Designing a minibinder against a TfoX N-terminal domain-containing protein

The target, a TfoX N-terminal domain-containing protein from Saprospirales: MAFSPDYLEFVLEQLEGFGPITHKKMFGGVGFYKDGLMFGGLMNGILHFKVDDQTRPEFIRRGMEPFAHGKTPKKLPTYYQVPVEIIEDRDELTAWAEKAYAAALTGKKK

The starting binder, a helical protein of 91 residues: MEEVKRDLIEAIKYYGRYMGMGEPKGASLVVEAEARDLHKKKVTLEQLKELLKEAKKESIKLYEADEESVALIDQFIKELIEEYKKVLANN

Predicted complex (target, then binder):
């Protein structure tokens, strides 16, 4: 499933409060980067954010699907779909993006 | 063998995305899973090498791969061939 250029533009607008980010096409999707560190992306046309052990339960409670290859053994996924109600609220999206970036910083230290 | 090629193109996508996400363990699991699937389907090493040449060409076109992405595709191919040699040697 490809992403829509109009949807990409919308997501970038909703993330304006998070501060400067860059984006790059990646194998049929889009990666979102802050300070050179990927914190989210459009994967299969859907916005995903990086999670850690502290943030993952909220995504699960909201019924969000993880990014995972169907053939691999189950592992704790590190990217989850962002709920539409969060995407549509710039302040909430900013808060969730800040947590995603923090999760990405923790993963980098591994 | 069209199914196998399609699966390889899909595996390339996930491998590249995991590497871009900074998740090399996830990328390695894709390689391992694909190798097991190839073995179930009785794909020979020579067939795999030919299918990977085709999958690389199609992936570059399909994903509009830049030089960095082509390097990741080449890395996937190398790792899958090495993993499949191990699978064949152990079975």

The site spans target strands bearing Lys24, Met26, Met38, Met43, Lys50 and Tyr79, and loops bearing Phe27, Asn44, Phe67, His69 and Lys71. The binder lays its first helix across this surface, with other helices alongside. All structures and binding outcomes here are computed, not measured. Each variant is compared with the baseline, the best design up to that point.

1. Q: Binder Glu23 forms a salt bridge with target Lys50 and hydrogen-bonds to Thr78, while binder Ser69 rests against target Phe27. What happens with E23N and S69I together? A: Predicted binding is greatly reduced, and the baseline stays. The variant cannot be placed on the target with confidence, so its contacts are unknown. Lost charge pairing or crowding near Phe27 could be responsible.

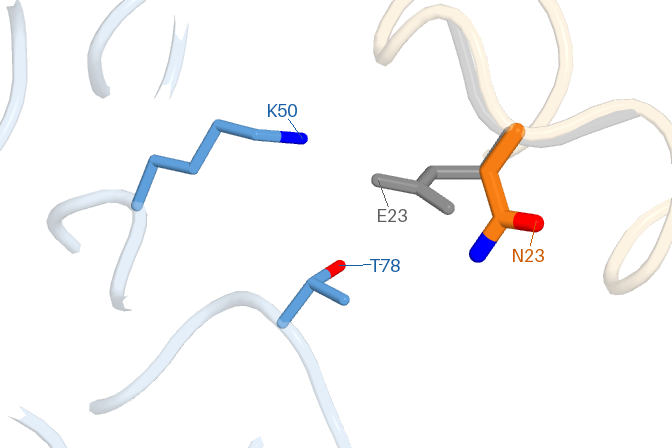
E23N is overlaid on the earlier design's pose near target Lys50 and Thr78, with the old side chain gray, the new one orange and target residues blue. These views use one predicted model apiece and draw its polar contacts as dashes; the text goes by what most predictions agree on, which may be fewer bonds.

2. Q: In the first helix, binder Arg17 lies against target Met26 and Phe67 and hydrogen-bonds to Asn44 and the Phe27 backbone. How does R17Y fare? A: Predicted binding is improved, and R17Y enters the baseline. Tyrosine keeps the backbone bond, adds one to target Gly29, and extends the packing to Phe27, Gly29 and Met43. Binder Lys13 now bonds to target Asn44. An aromatic ring probably suits this largely nonpolar pocket better than a flexible, charged chain.

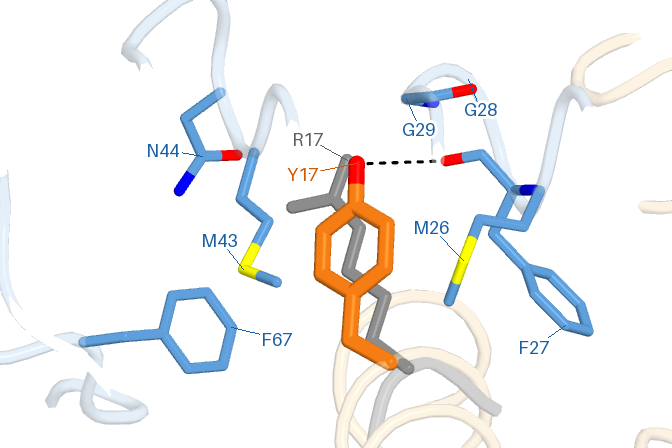
R17Y is shown with target Met26, Phe27, Gly29, Met43, Asn44 and Phe67.

3. Q: Binder Tyr17 now sits among target Met26, Phe27, Gly29, Met43 and Phe67. What does Y17N do? A: It reduces predicted binding, so tyrosine stays. Asparagine reaches only Met26 and Phe67 and makes neither backbone bond. It is likely too short and polar to fill the pocket.

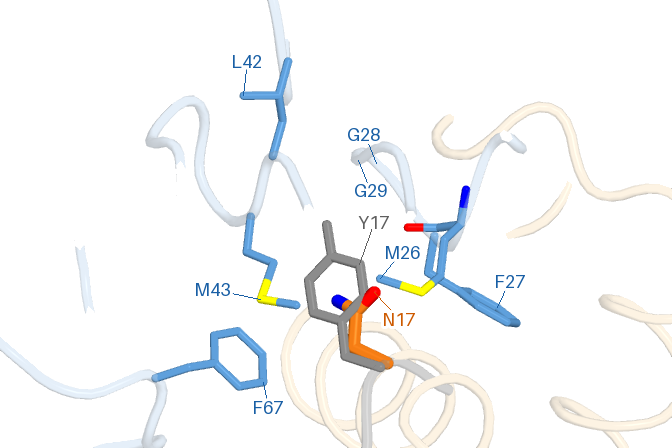
Y17N is shown with target Met26, Phe27, Gly29, Met43 and Phe67.

4. Q: Binder Tyr14 hydrogen-bonds to target Asn44 and lies along Phe67, Ala68 and His69, while Leu29, in the binder's second helix, touches target Thr72. What follows from Y14F with L29G? A: Predicted binding is reduced, and neither is kept. Phe14 retains the packing but lacks the hydroxyl that bonds to Asn44. Glycine hardly reaches Thr72 and may also loosen its helix. Either replacement could account for the loss.

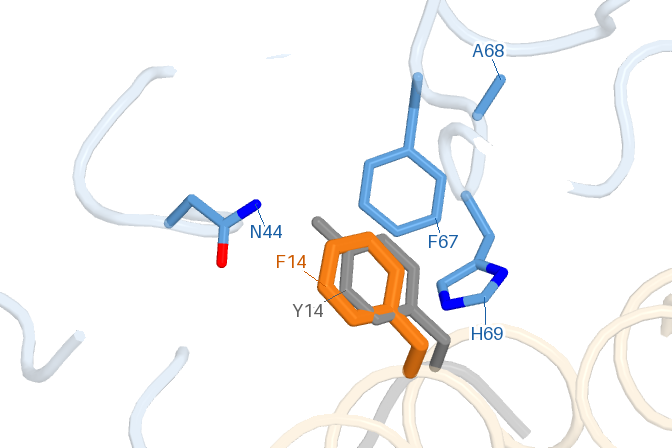
Y14F is shown with target Asn44, Phe67, Ala68 and His69.

5. Q: Binder Lys13 leans on target Phe27 and hydrogen-bonds to Asn44. What is the effect of K13S? A: The variant has reduced predicted binding and is set aside. Serine only grazes Phe27 and makes no bond to Asn44, which suggests that this position needs a polar group with a long reach.

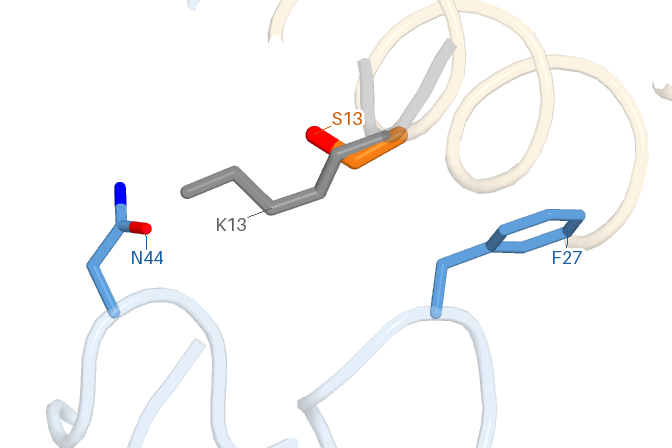
K13S is shown with target Phe27 and Asn44.

6. Q: Binder Thr44 lies in a loop and has no lasting contact with the target. What comes of T44S? A: Predicted binding is essentially unchanged, and the baseline keeps threonine. Serine makes no steady contact either. The bond from binder Tyr17 to the target Gly29 backbone disappears, hinting that this bond is not decisive.

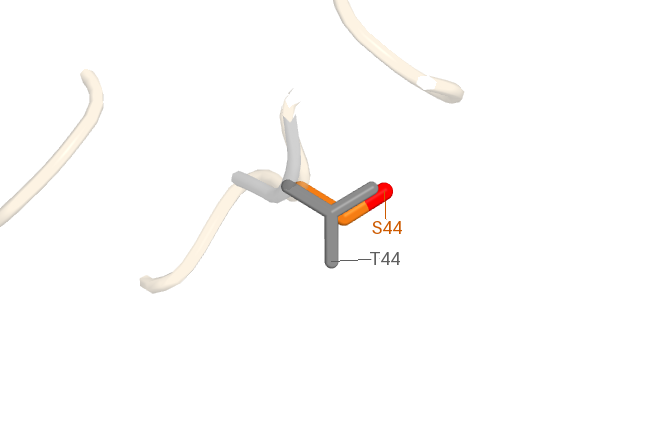
T44S is shown with no target residue near enough to draw.

7. Q: Binder Tyr14 bridges target Asn44 and the loop from Phe67 to His69. How does Y14L compare? A: Predicted binding is reduced, so Tyr14 remains. Leucine touches only His69. Binder Tyr18 gains packing on target His69, but binder Asp7, Ala33 and Glu34 lose contacts with target Lys71. The tyrosine may help hold this whole loop against the binder.

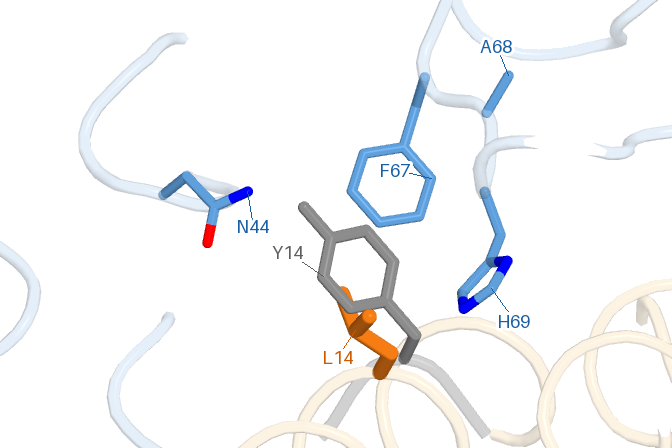
Y14L is shown with target Asn44, Phe67, Ala68 and His69.

8. Q: Binder Ile12 is among the side chains surrounding target Phe27. What does I12K bring? A: A large reduction in predicted binding, and Ile12 stays. Lysine scarcely meets Phe27, and binder Tyr17 stops packing on that ring too, although binder Tyr63 gains contact with target Gly28. A charge probably disrupts the nonpolar socket around Phe27.

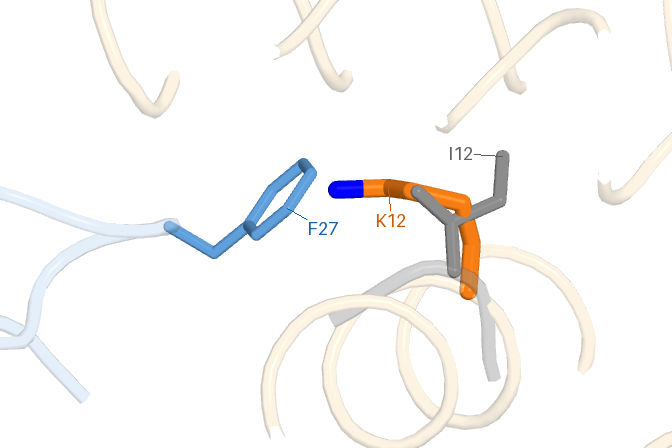
I12K is shown with target Phe27.

9. Q: Binder Gly20 only brushes target Met26 and Met38, while binder Met21 contacts target Met38, Met43, Phe67 and Tyr79. What happens with G20Y and M21Q? A: Predicted binding is improved, and both join the baseline. Tyr20 lies against target Lys24, Met26 and Phe27 and hydrogen-bonds to Lys24. Gln21 keeps methionine's partners except Met38. Filling the space beside glycine is a plausible benefit, but neither replacement is tested alone.

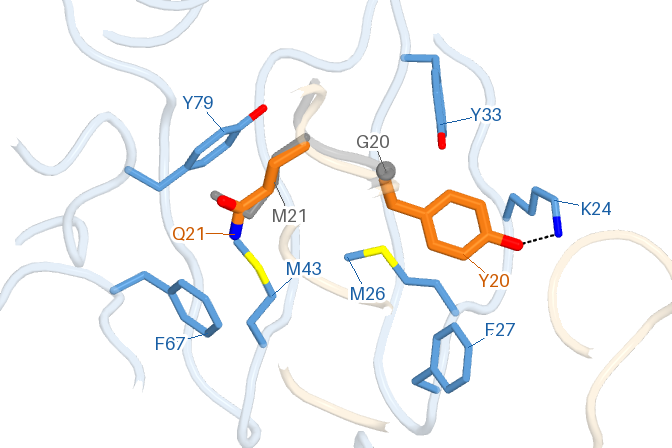
G20Y and M21Q are shown with target Lys24, Met26, Phe27, Met43, Phe67 and Tyr79.

10. Q: Binder Asp7, early in the first helix, forms a salt bridge with target Lys71. What is the result of D7Q? A: Predicted binding stays about the same, and Asp7 is retained. Glutamine makes only glancing contact with Lys71. Binder Glu34 and Asp37 also pair with that lysine, which may make this bridge dispensable.

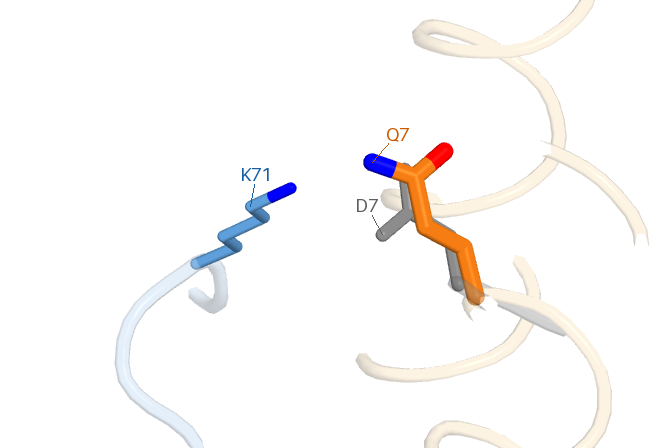
D7Q is shown with target Lys71.

11. Q: Binder Lys13 bonds to target Asn44, and Leu72, in the binder's fourth helix, presses on target Phe27. How do K13N and L72K fare together? A: Predicted binding is sharply reduced, and both are dropped. Asn13 only skims target Phe27, Gly28 and Asn44. Lys72 still contacts Phe27, but binder Tyr17 loses its packing and backbone bond there. Shorter reach at 13 and a charge beside the ring could both contribute.

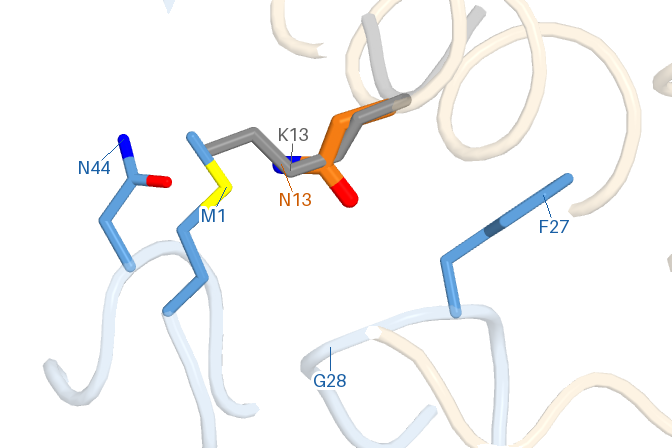
K13N is shown with target Phe27, Gly28 and Asn44.

12. Q: Binder Lys13 bonds to target Asn44, while binder Glu23 pairs with target Lys50 and Lys75 and bonds to Thr78. What do K13F and E23R do? A: They greatly reduce predicted binding, leaving the baseline as it is. Phe13 packs against target Phe27 and Phe67 but cannot bond to Asn44. Arg23 still bonds to Thr78 but brings positive charge close to Lys50. Binder Tyr14 and Tyr17 also lose their hydrogen bonds to the target. Repulsion is a likely factor, though the two effects cannot be separated.

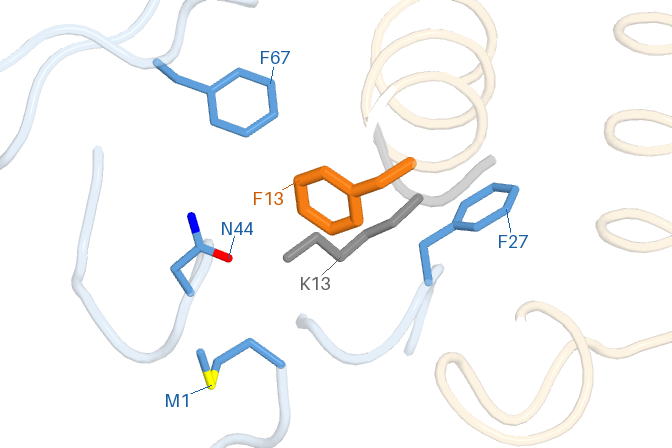
K13F is shown with target Phe27, Asn44 and Phe67.

13. Q: Binder Gly16, in the first helix, makes only faint contact with target Phe27. What follows from G16A? A: Predicted binding is strongly reduced, so glycine stays. The added methyl group packs on Phe27, but binder Tyr20 loses its packing on target Lys24 and Phe27, and binder Asp66 loses its salt bridge with Lys24. Glycine probably leaves room that the ring needs to sit properly.

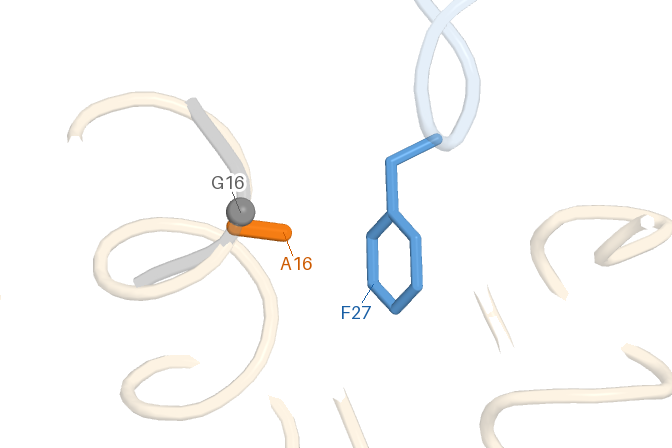
G16A is shown with target Phe27.

14. Q: Binder Tyr14 hydrogen-bonds to target Asn44, and binder Tyr20 to target Lys24. What happens when Y14F and Y20F remove both hydroxyls? A: There is a large reduction in predicted binding, and both tyrosines remain. The rings keep their packing partners, and the Phe20 backbone bonds to target Tyr33, but both hydroxyl bonds vanish. Binder Tyr18 also loses its packing on target Phe67 and its bond to the His69 backbone. The hydroxyls may help align the helix, though their separate contributions are unknown.

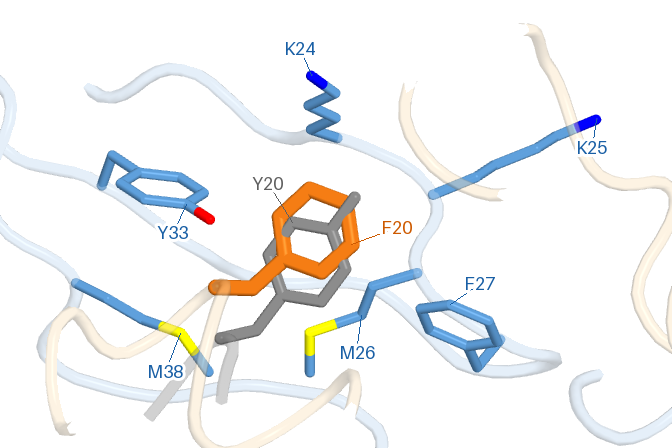
Y20F is shown with target Lys24, Met26, Phe27 and Tyr33.

15. Q: Binder Tyr17 occupies the pocket between target Met26, Met43 and Phe67 and bonds to the backbone at Phe27 and Gly29. How does Y17W fare? A: With tryptophan, predicted binding is improved, and this variant becomes the baseline. Trp17 keeps the Phe27 backbone bond and newly reaches target Val30, Gly31 and Met38. It gives up the Gly29 bond and packing on Phe27, and binder Gln21 no longer packs on target Met43 or Phe67. The larger ring appears to fill the pocket more completely, outweighing these losses.

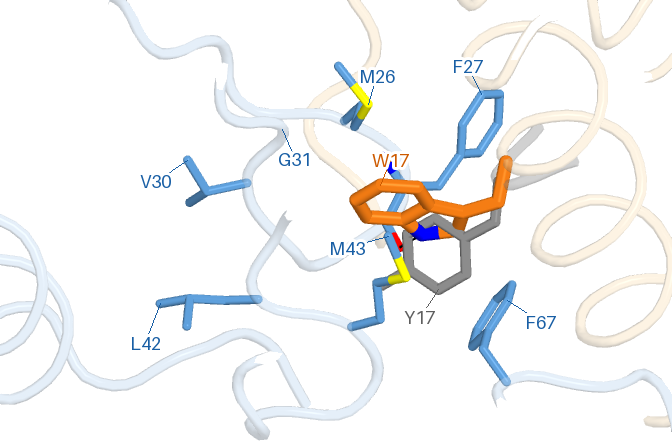
Y17W is shown with target Met26, Phe27, Val30, Gly31, Met43 and Phe67.

16. Q: Binder Tyr14 still bonds to target Asn44 and lines the His69 loop, and binder Leu29 touches target Thr72 and Lys75. What comes of Y14F with L29P? A: Predicted binding is reduced, and neither is adopted. Phe14 again packs without the Asn44 bond. Pro29 touches only Thr72, and binder Tyr18 loses contact with target Lys75. The missing hydroxyl, a helix strained by proline, or both may be the cause.

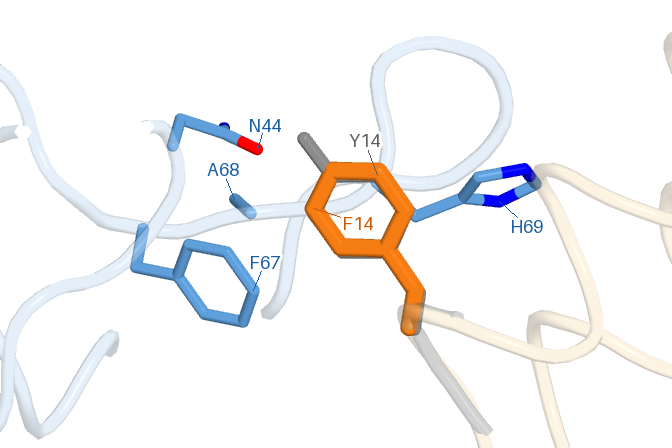
Y14F is shown with target Asn44, Phe67, Ala68 and His69.

The best design overall is variant 15, which differs from the start by R17W, G20Y and M21Q. Its predicted binding is greatly improved over the start, and its interface is modelled with confidence.

Its sequence: MEEVKRDLIEAIKYYGWYMYQGEPKGASLVVEAEARDLHKKKVTLEQLKELLKEAKKESIKLYEADEESVALIDQFIKELIEEYKKVLANN

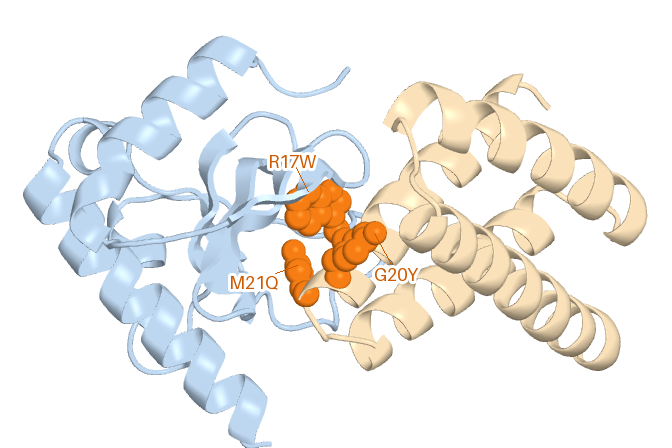
The final complex shows the target in pale blue and the binder in pale orange, with side chains that differ from the start as orange spheres.

What does this target want from a binder? The predictions favor a large aromatic residue at binder position 17, in the pocket formed by target Met26, Met38, Met43 and Phe67. Tryptophan does best, followed by tyrosine, while arginine and asparagine trail. They also favor a mostly nonpolar socket for target Phe27, built from binder Ile12, Tyr63, Ser69, Leu72 and Ile73, with Gly16 leaving room.

Around this core, the predictions favor a long polar side chain at binder position 13 and tyrosine at 14, both reaching target Asn44. Tyrosine at 20 is favored together with glutamine at 21. Binder Tyr18, never replaced here, lies along the target's His69 loop. Acidic binder residues complement the target's lysines, notably Glu23 beside Lys50 and Lys75, though the bridge from Asp7 appears optional.

The clearest things to avoid are a positive charge at binder position 12, even a methyl group at 16, short side chains at 13 or 17, and leucine at 14. On the weaker evidence of paired replacements, the predictions also disfavor removing the hydroxyls at 14 and 20, losing the acid at 23, placing lysine at 72, and putting glycine or proline at 29.